The target is a DUF493 domain-containing protein from unclassified Bacteroidota.

Target sequence: MESKSLDYNNLLFHLVKDFSWPNEYMFKFIVPFDVSSLNELKALFHSKAKVSHRESKNGKYISLTALQIMENPDEVIEIYLKAEKIKDIIAL

Starting nanobody, numbered sequentially along the chain: QVQLVESGGGLVQAEGSLRLSCLVSGDPSNVLILGWYRQAPGKQREFVARIYILGGIEYADSVRGRFTISKDNSKKTLYLQMGSLQPEDTAVYYCRLISNNIYWGQGTQVTVSS

Here is the predicted structure of the unmutated complex.
Amino acid sequence: MESKSLDYNNLLFHLVKDFSWPNEYMFKFIVPFDVSSLNELKALFHSKAKVSHRESKNGKYISLTALQIMENPDEVIEIYLKAEKIKDIIAL
Amino acid sequence: QVQLVESGGGLVQAEGSLRLSCLVSGDPSNVLILGWYRQAPGKQREFVARIYILGGIEYADSVRGRFTISKDNSKKTLYLQMGSLQPEDTAVYYCRLISNNIYWGQGTQVTVSS
Repeated sequence: MESKSLDYNNLLFHLVKDFSWPNEYMFKFIVPFDVSSLNELKALFHSKAKVSHRESKNGKYISLTALQIMENPDEVIEIYLKAEKIKDIIAL
Repeated sequence: QVQLVESGGGLVQAEGSLRLSCLVSGDPSNVLILGWYRQAPGKQREFVARIYILGGIEYADSVRGRFTISKDNSKKTLYLQMGSLQPEDTAVYYCRLISNNIYWGQGTQVTVSS
């Protein structure tokens, strides 16, 4: 599993080439199971986003899925960069 | 350390032109997106123009056809050529860089008199 940031050059290439905008983009993240990490992650999304989360079976992690209308690749990249500041986060 | 410094703002008559510059100092790794934003008094900061480093340029509808974004990699400078300026273009203009982080400049004032 990648323990660090995404390959942002490759991601930007695919966001520009393979998507139409605006787009309902699906984000998937894993964070450690604690209220602070979950709240930080939820705060990255608009109140109108469709957000759900699930605890891992052993209770150590939270898996979060967010569906949000994104206007352009810049907005998507910005969310990933902000998410990377959350300790031990994994983007899927 | 990465810093963005805007310049070229000032007072200009309606229908006039200005060219803003943003000098990027330091060594940002993996530059992805460069852009201009603006904020008028009492309003939220709004997007003006951006360049994706892999190609592609986007403009806000309110400036399309009047403003041109460009860059000079050898001078590490982002430009905004502003033409046909109107009083509603009056704002502080900010440079923004996305790389491994999000960086903002401190802004340069543009004032368009009628």

All structures and binding effects described here are computed predictions, and none is measured.

## Candidate 1

If we swap R50T, R96L, S99N and N100V into the starting binder, does it hold the target differently?

Prediction: Yes, it loses much of its hold, and no reliable pose emerges. Binder R50 paired with target D74, and binder R96 with D74 and E78. Losing these salt bridges is a plausible cause, though no substitution is isolated.

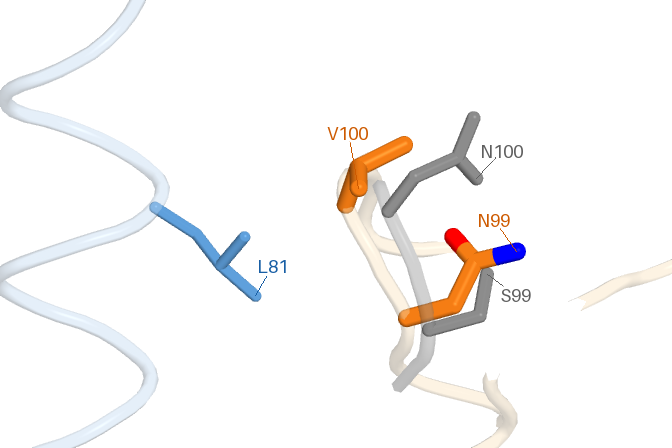
N100V and S99N near target L81, overlaid on the earlier pose, with old side chains gray, new ones orange and target residues blue. Only one of the repeated predictions is pictured each time, with dashes for its possible hydrogen bonds; the text counts only contacts that most of the models share.

## Candidate 2

Is binding gained or reduced with I53S in CDR2?

Prediction: Gained. The isoleucine had no stable contact. Serine grazes target L12, and binder L54 now packs against target V16, so a smaller residue may help the loop settle. This becomes the parent, the best design so far, on which later candidates build.

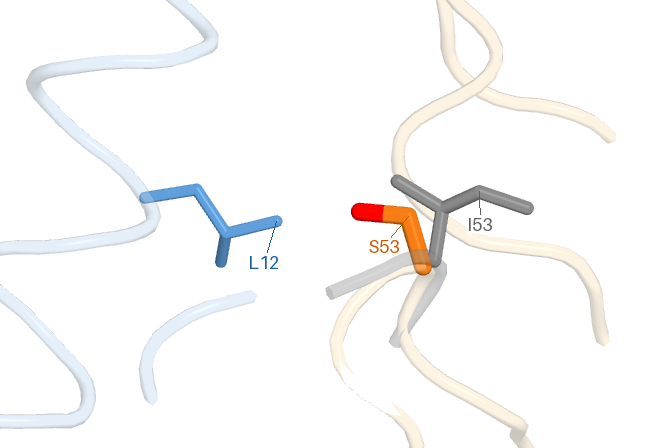
I53S beside target L12.

## Candidate 3

If you try N101L in CDR3, what do you anticipate?

Prediction: A decline. Asparagine brushed target L81 and K85, whereas leucine keeps neither contact, perhaps because a polar group better suits the lysine. Binder Y52 also replaces L54 against target V16. The parent stays.

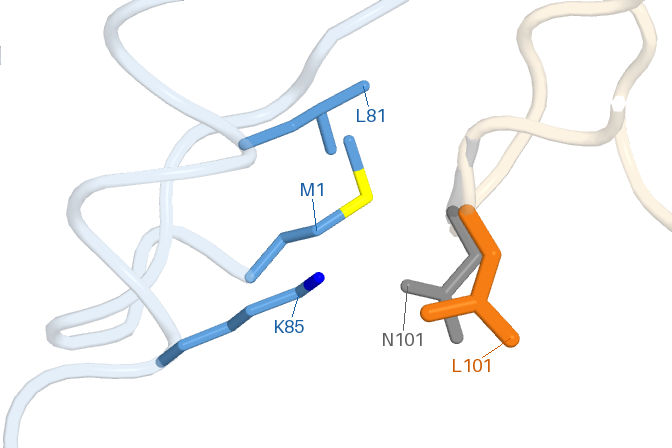
N101L with target M1, L81 and K85.

## Candidate 4

Imagine the parent with R50H, I98L, N100H and N101H. How does its affinity compare?

Prediction: Far lower, with no dependable pose. Histidine, shorter than arginine and mostly uncharged, probably cannot maintain the salt bridge from binder position 50 to target D74. The CDR3 substitutions, all near target L81, may also contribute.

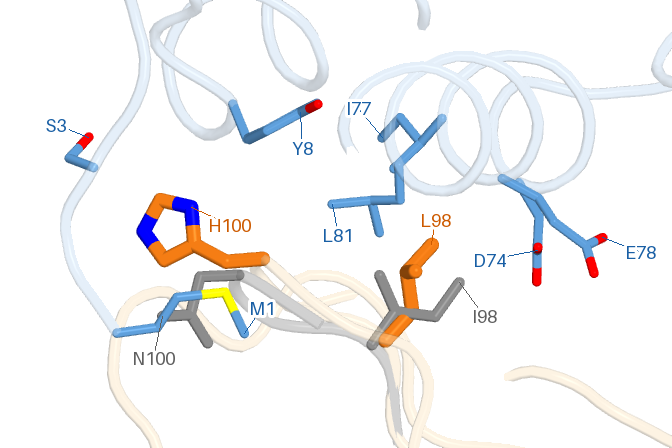
I98L and N100H on the parent's pose, near target Y8, D74, I77, E78 and L81.

## Candidate 5

After L54V in CDR2, does binding go down?

Prediction: No, it goes up. Valine keeps leucine's packing against target L12, F13 and V16. Binder I33 gains target L12 and binder Y52 gains V16, although binder I102 leaves L81. The shorter side chain may let its neighbours approach this hydrophobic patch. L54V is carried forward.

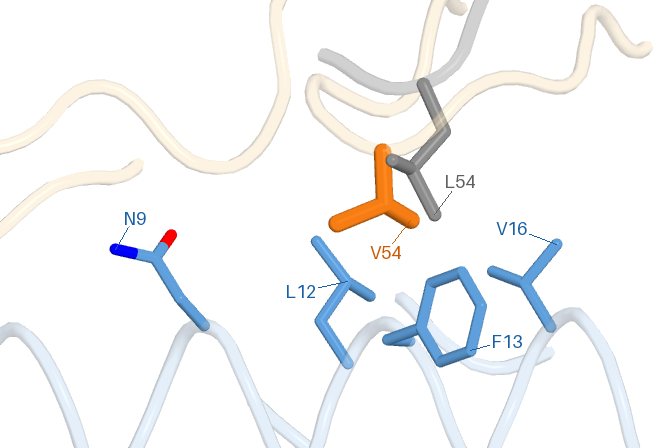
L54V with target N9, L12, F13 and V16.

## Candidate 6

Do S29D, Y52W, S53L and I98L change the binder's hold?

Prediction: Yes, it weakens greatly, and the pose becomes uncertain. Binder Y52 nestled against target L12, V16, P73 and D74. Tryptophan may crowd that site, and leucine restores bulk at binder position 53, but the individual effects are unresolved.

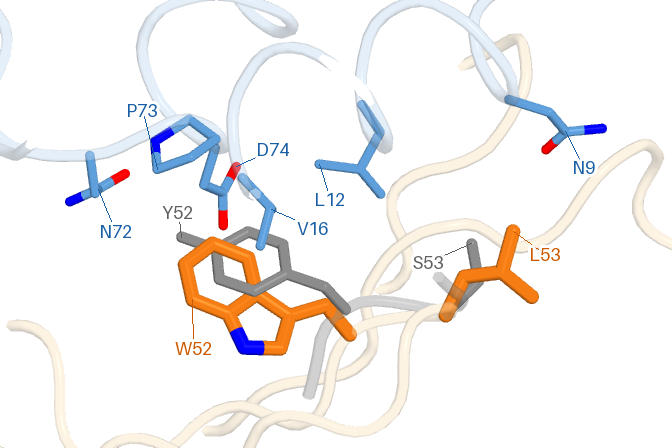
Y52W and S53L with target L12, V16, P73 and D74.

## Candidate 7

Is binding gained or reduced with I98Y in CDR3?

Prediction: Reduced. Isoleucine only skimmed target D74, I77 and L81. Tyrosine packs against these and E78 and hydrogen-bonds to D74, while binder I33 and I102 gain packing too. The contacts do not explain the loss: a fuller interface need not be a better one.

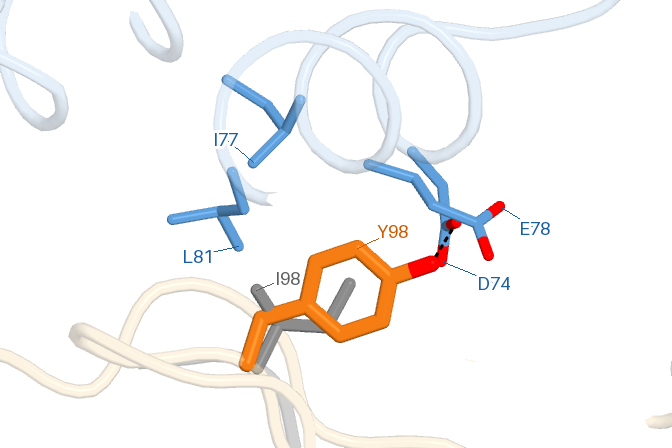
I98Y with target D74, I77, E78 and L81.

## Candidate 8

What would you expect from S29T, Y52I, I98L and S99H together?

Prediction: A steep decline, without a convincing pose. Binder S29 had no stable contact, and I98 and S99 only light ones. That makes losing the broad packing of the Y52 ring the leading suspect, though an unproven one.

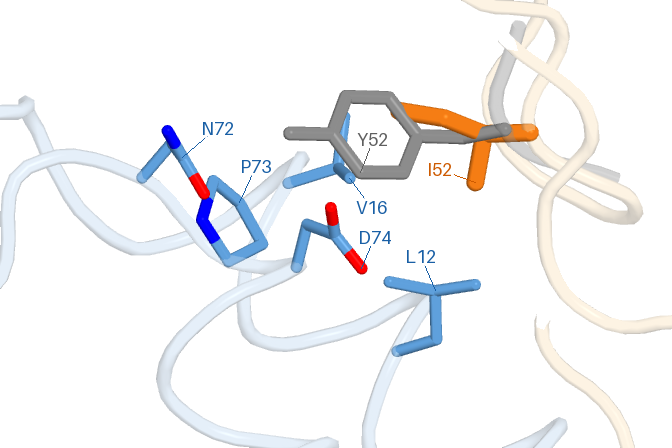
Y52I with target L12, V16, N72, P73 and D74.

## Candidate 9

Suppose the binder differs from the parent only by S99A in CDR3. How does its affinity compare?

Prediction: Roughly unchanged. Both small side chains just graze target L81, suggesting that the hydroxyl contributes little. The parent keeps serine.

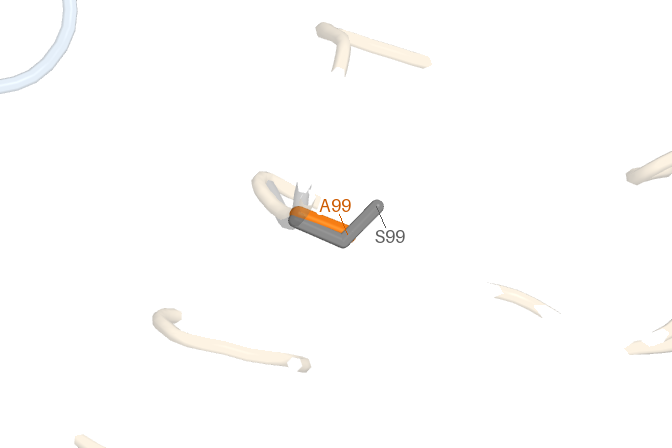
S99A, with no target residue close enough to draw.

## Candidate 10

After G56K, E58N, N101D and I102V, does binding fall?

Prediction: No, it rises. In CDR2, K56 adds packing against target V16, while N58 gives up faint contacts with target N72 and P73. In CDR3, D101 forms a salt bridge with target K85, and V102 touches target E78 more lightly than isoleucine did.

Binder Y52 gains a hydrogen bond to target D74 and binder I98 packs against it, while binder V54 leaves target L12. The new charge pair plausibly helps, but the credit belongs to the whole set, which becomes the parent.

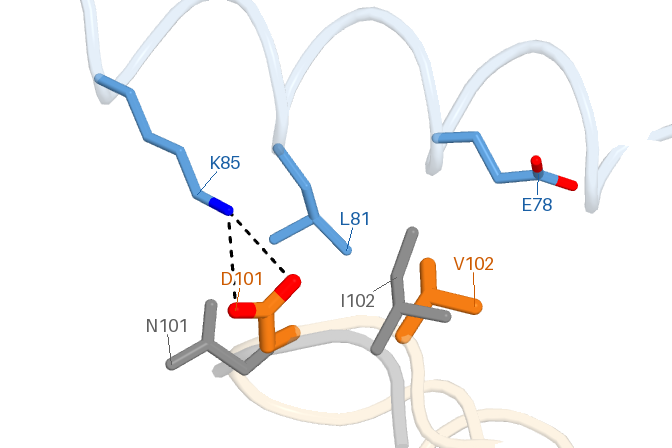
I102V and N101D with target E78, L81 and K85.

## Candidate 11

If we swap in I33R in CDR1, does the binder hold on differently?

Prediction: Yes, far more weakly, with no reliable pose. Isoleucine packed against target L12 and D74. Despite the nearby acid, a long, charged arginine probably fits poorly in this snug space.

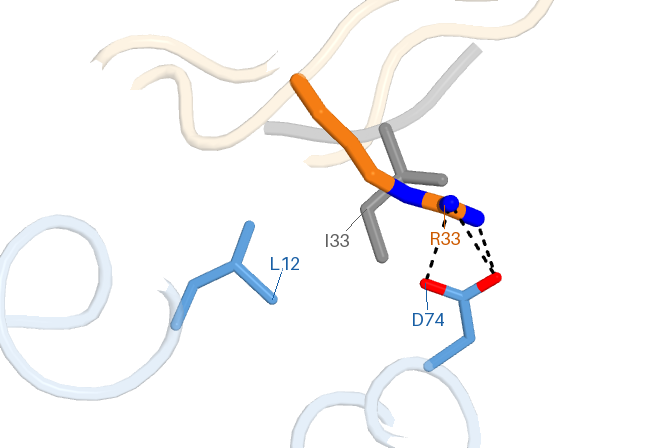
I33R with target L12 and D74.

## Candidate 12

Is binding gained or reduced with N30H, R96H, S99P and N100I?

Prediction: Greatly reduced, and the pose is unresolved. Binder N30 hydrogen-bonded to target N9, and binder R96 paired with target E78. Histidine may replace neither well, and proline could distort CDR3, but these effects cannot be separated.

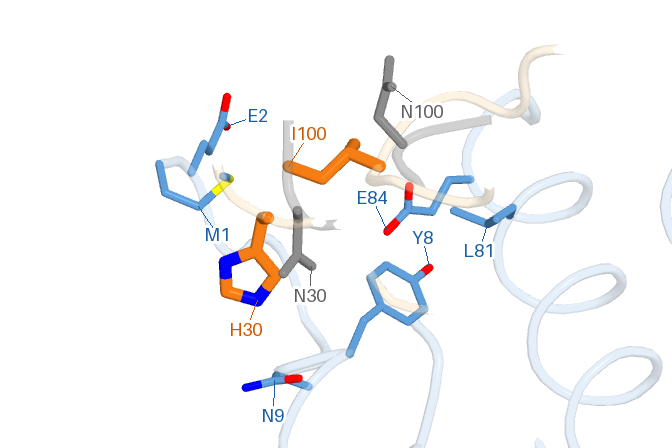
N30H and N100I with target Y8, N9, L81 and E84.

## Candidate 13

If you try R50Y in CDR2, what do you anticipate?

Prediction: A large decline, with no trustworthy pose. Arginine both packed against target D74 and complemented its charge, which tyrosine cannot do. This lone substitution supports the suspicion that losing R50 hurt candidates 1 and 4.

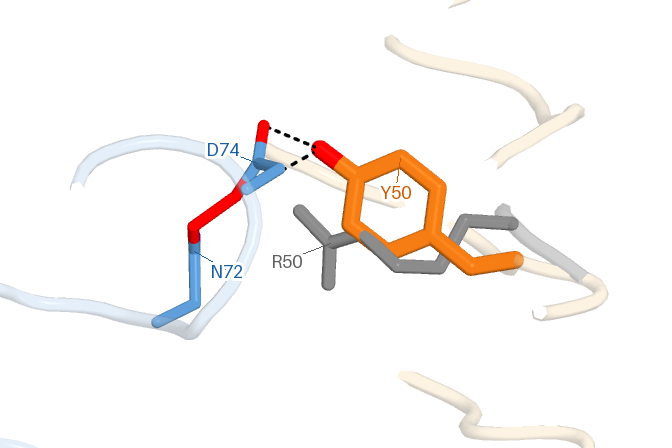
R50Y with target N72 and D74.

## Candidate 14

Picture the parent with only S99L. How does its affinity compare?

Prediction: Lower. Leucine still only brushes target L81, and binder N30 loses its hydrogen bond to target N9. Since alanine was tolerated, the extra bulk may disturb the fit indirectly.

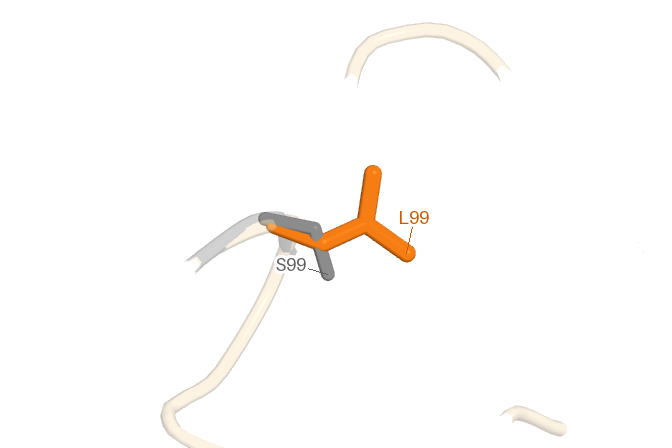
S99L, with no target residue near enough to show.

## Candidate 15

After S53N, K56Y, S99G and N100Y, does binding go down?

Prediction: Yes, sharply. Binder N53 hydrogen-bonds to target N9, Y56 retains packing against target V16, G99 still grazes target L81, and Y100 reaches target Y8. Binder I98 stops packing against target D74, but the contacts hardly explain so large a loss.

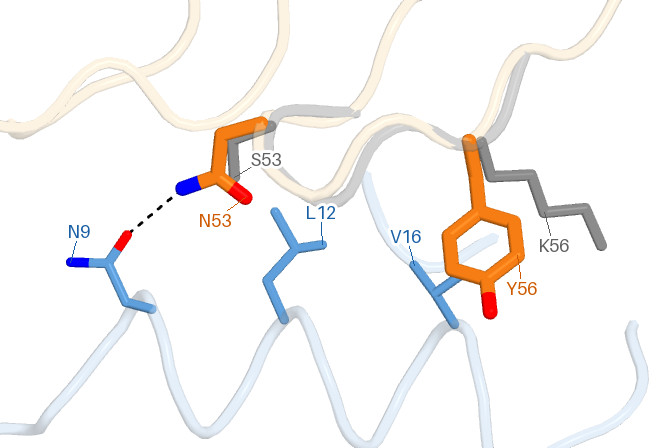
S53N and K56Y with target N9, L12 and V16.

## Candidate 16

Does L32F in CDR1 change the binder's hold?

Prediction: Yes, it weakens. Leucine packed against target Y8, N9 and L12. Phenylalanine misses L12, and the hydrogen bond from binder N30 to target N9 disappears. The rigid ring seems a poorer match for this helical surface.

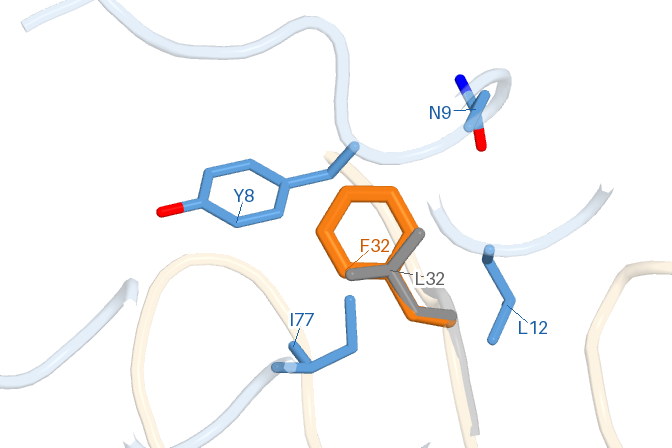
L32F with target Y8, N9, L12 and I77.

## Candidate 17

Is binding gained or reduced with S53N alone?

Prediction: Neither; it stays about level. Light contacts with target N9 and L12 give way to a hydrogen bond to N9, which may merely replace one with water. Serine stays, and candidate 15's predicted loss probably involves its other substitutions.

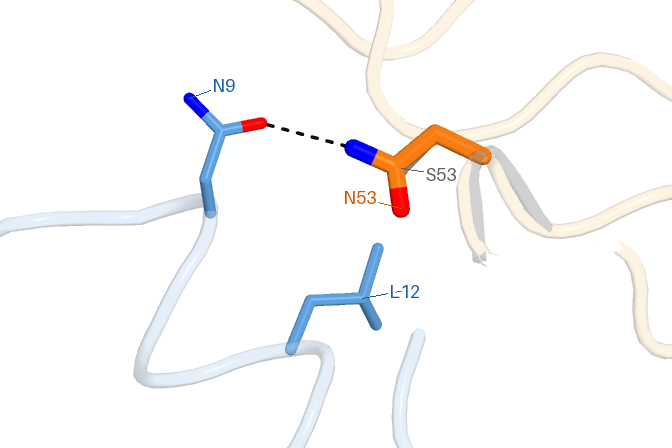
S53N with target N9 and L12.

## Candidate 18

What would you expect from Y52S in CDR2?

Prediction: A large decline. The packing against target L12, V16, P73 and D74 is lost, along with this residue's hydrogen bond to D74. Serine instead bonds to target N9, and binder Y37 to target D74, suggesting that the binder shifts without the ring to seat it.

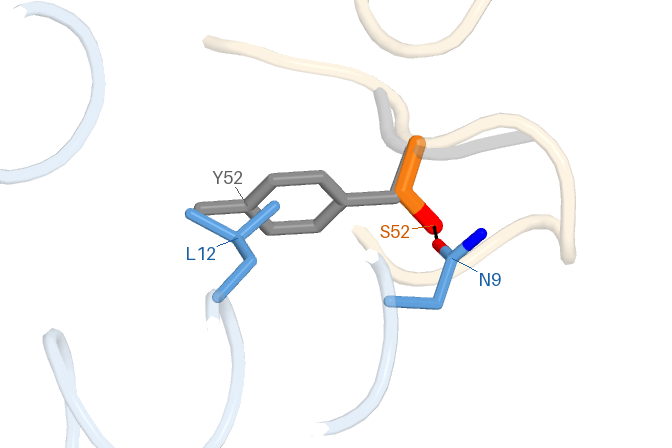
Y52S with target N9 and L12, the parent overlaid on the new pose.

## Candidate 19

Imagine the parent with only R96S in CDR3. How does its affinity compare?

Prediction: Far lower, with no credible pose. Short, neutral serine cannot reproduce the salt bridge to target E78. Every tested replacement of binder R96 shares this outcome, suggesting that it anchors the complex.

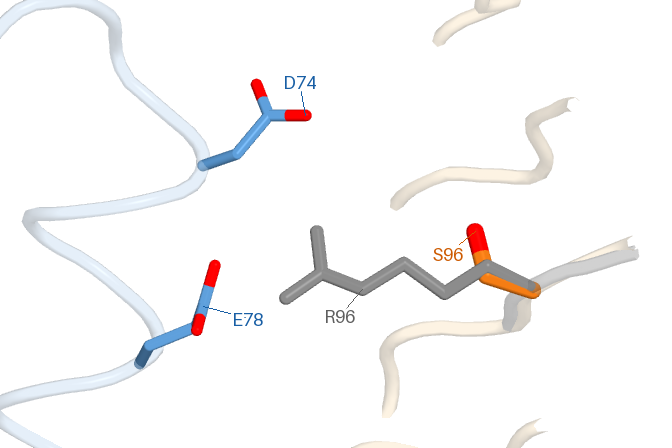
R96S on the parent's pose, with target D74 and E78.

## What the predictions favor

Candidate 10 is the best design overall. It carries I53S, L54V, G56K, E58N, N101D and I102V, and is predicted to bind far better than the start, with a confidently modelled interface.

Final sequence: QVQLVESGGGLVQAEGSLRLSCLVSGDPSNVLILGWYRQAPGKQREFVARIYSVGKINYADSVRGRFTISKDNSKKTLYLQMGSLQPEDTAVYYCRLISNDVYWGQGTQVTVSS

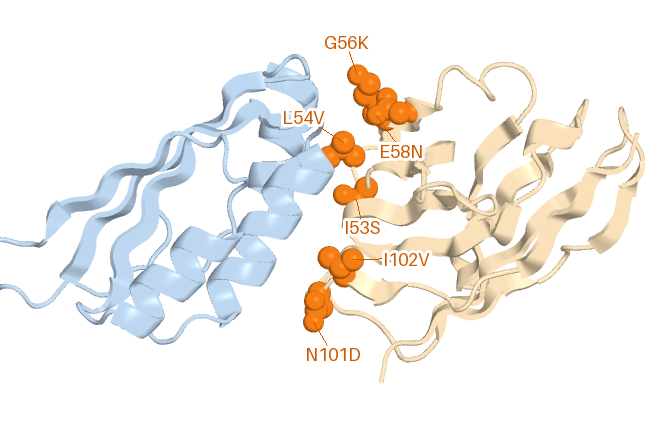
The final complex, target pale blue and binder pale orange, with side chains that differ from the start as orange spheres.

The predictions favor arginines at binder positions 50 and 96, pairing with target D74 and E78. They also favor tyrosine at 52, which links D74 to the hydrophobic surface around target L12 and V16. That surface, extending to Y8 and F13, suits aliphatic side chains: binder L32, I33 and the compact V54.

Around this core, the models favor a small polar residue at binder position 53, a small one at 99 and isoleucine at 98. Binder N30 hydrogen-bonds to target N9. Binder K56 against target V16 and binder D101 against target K85 belong to a favorable set, though neither is tested alone.

The predictions argue against replacing either arginine or Y52, putting arginine at 33, and introducing aromatic rings at 32 or 98 or leucine at 99 or 101. Extra contacts alone do not ensure stronger predicted binding.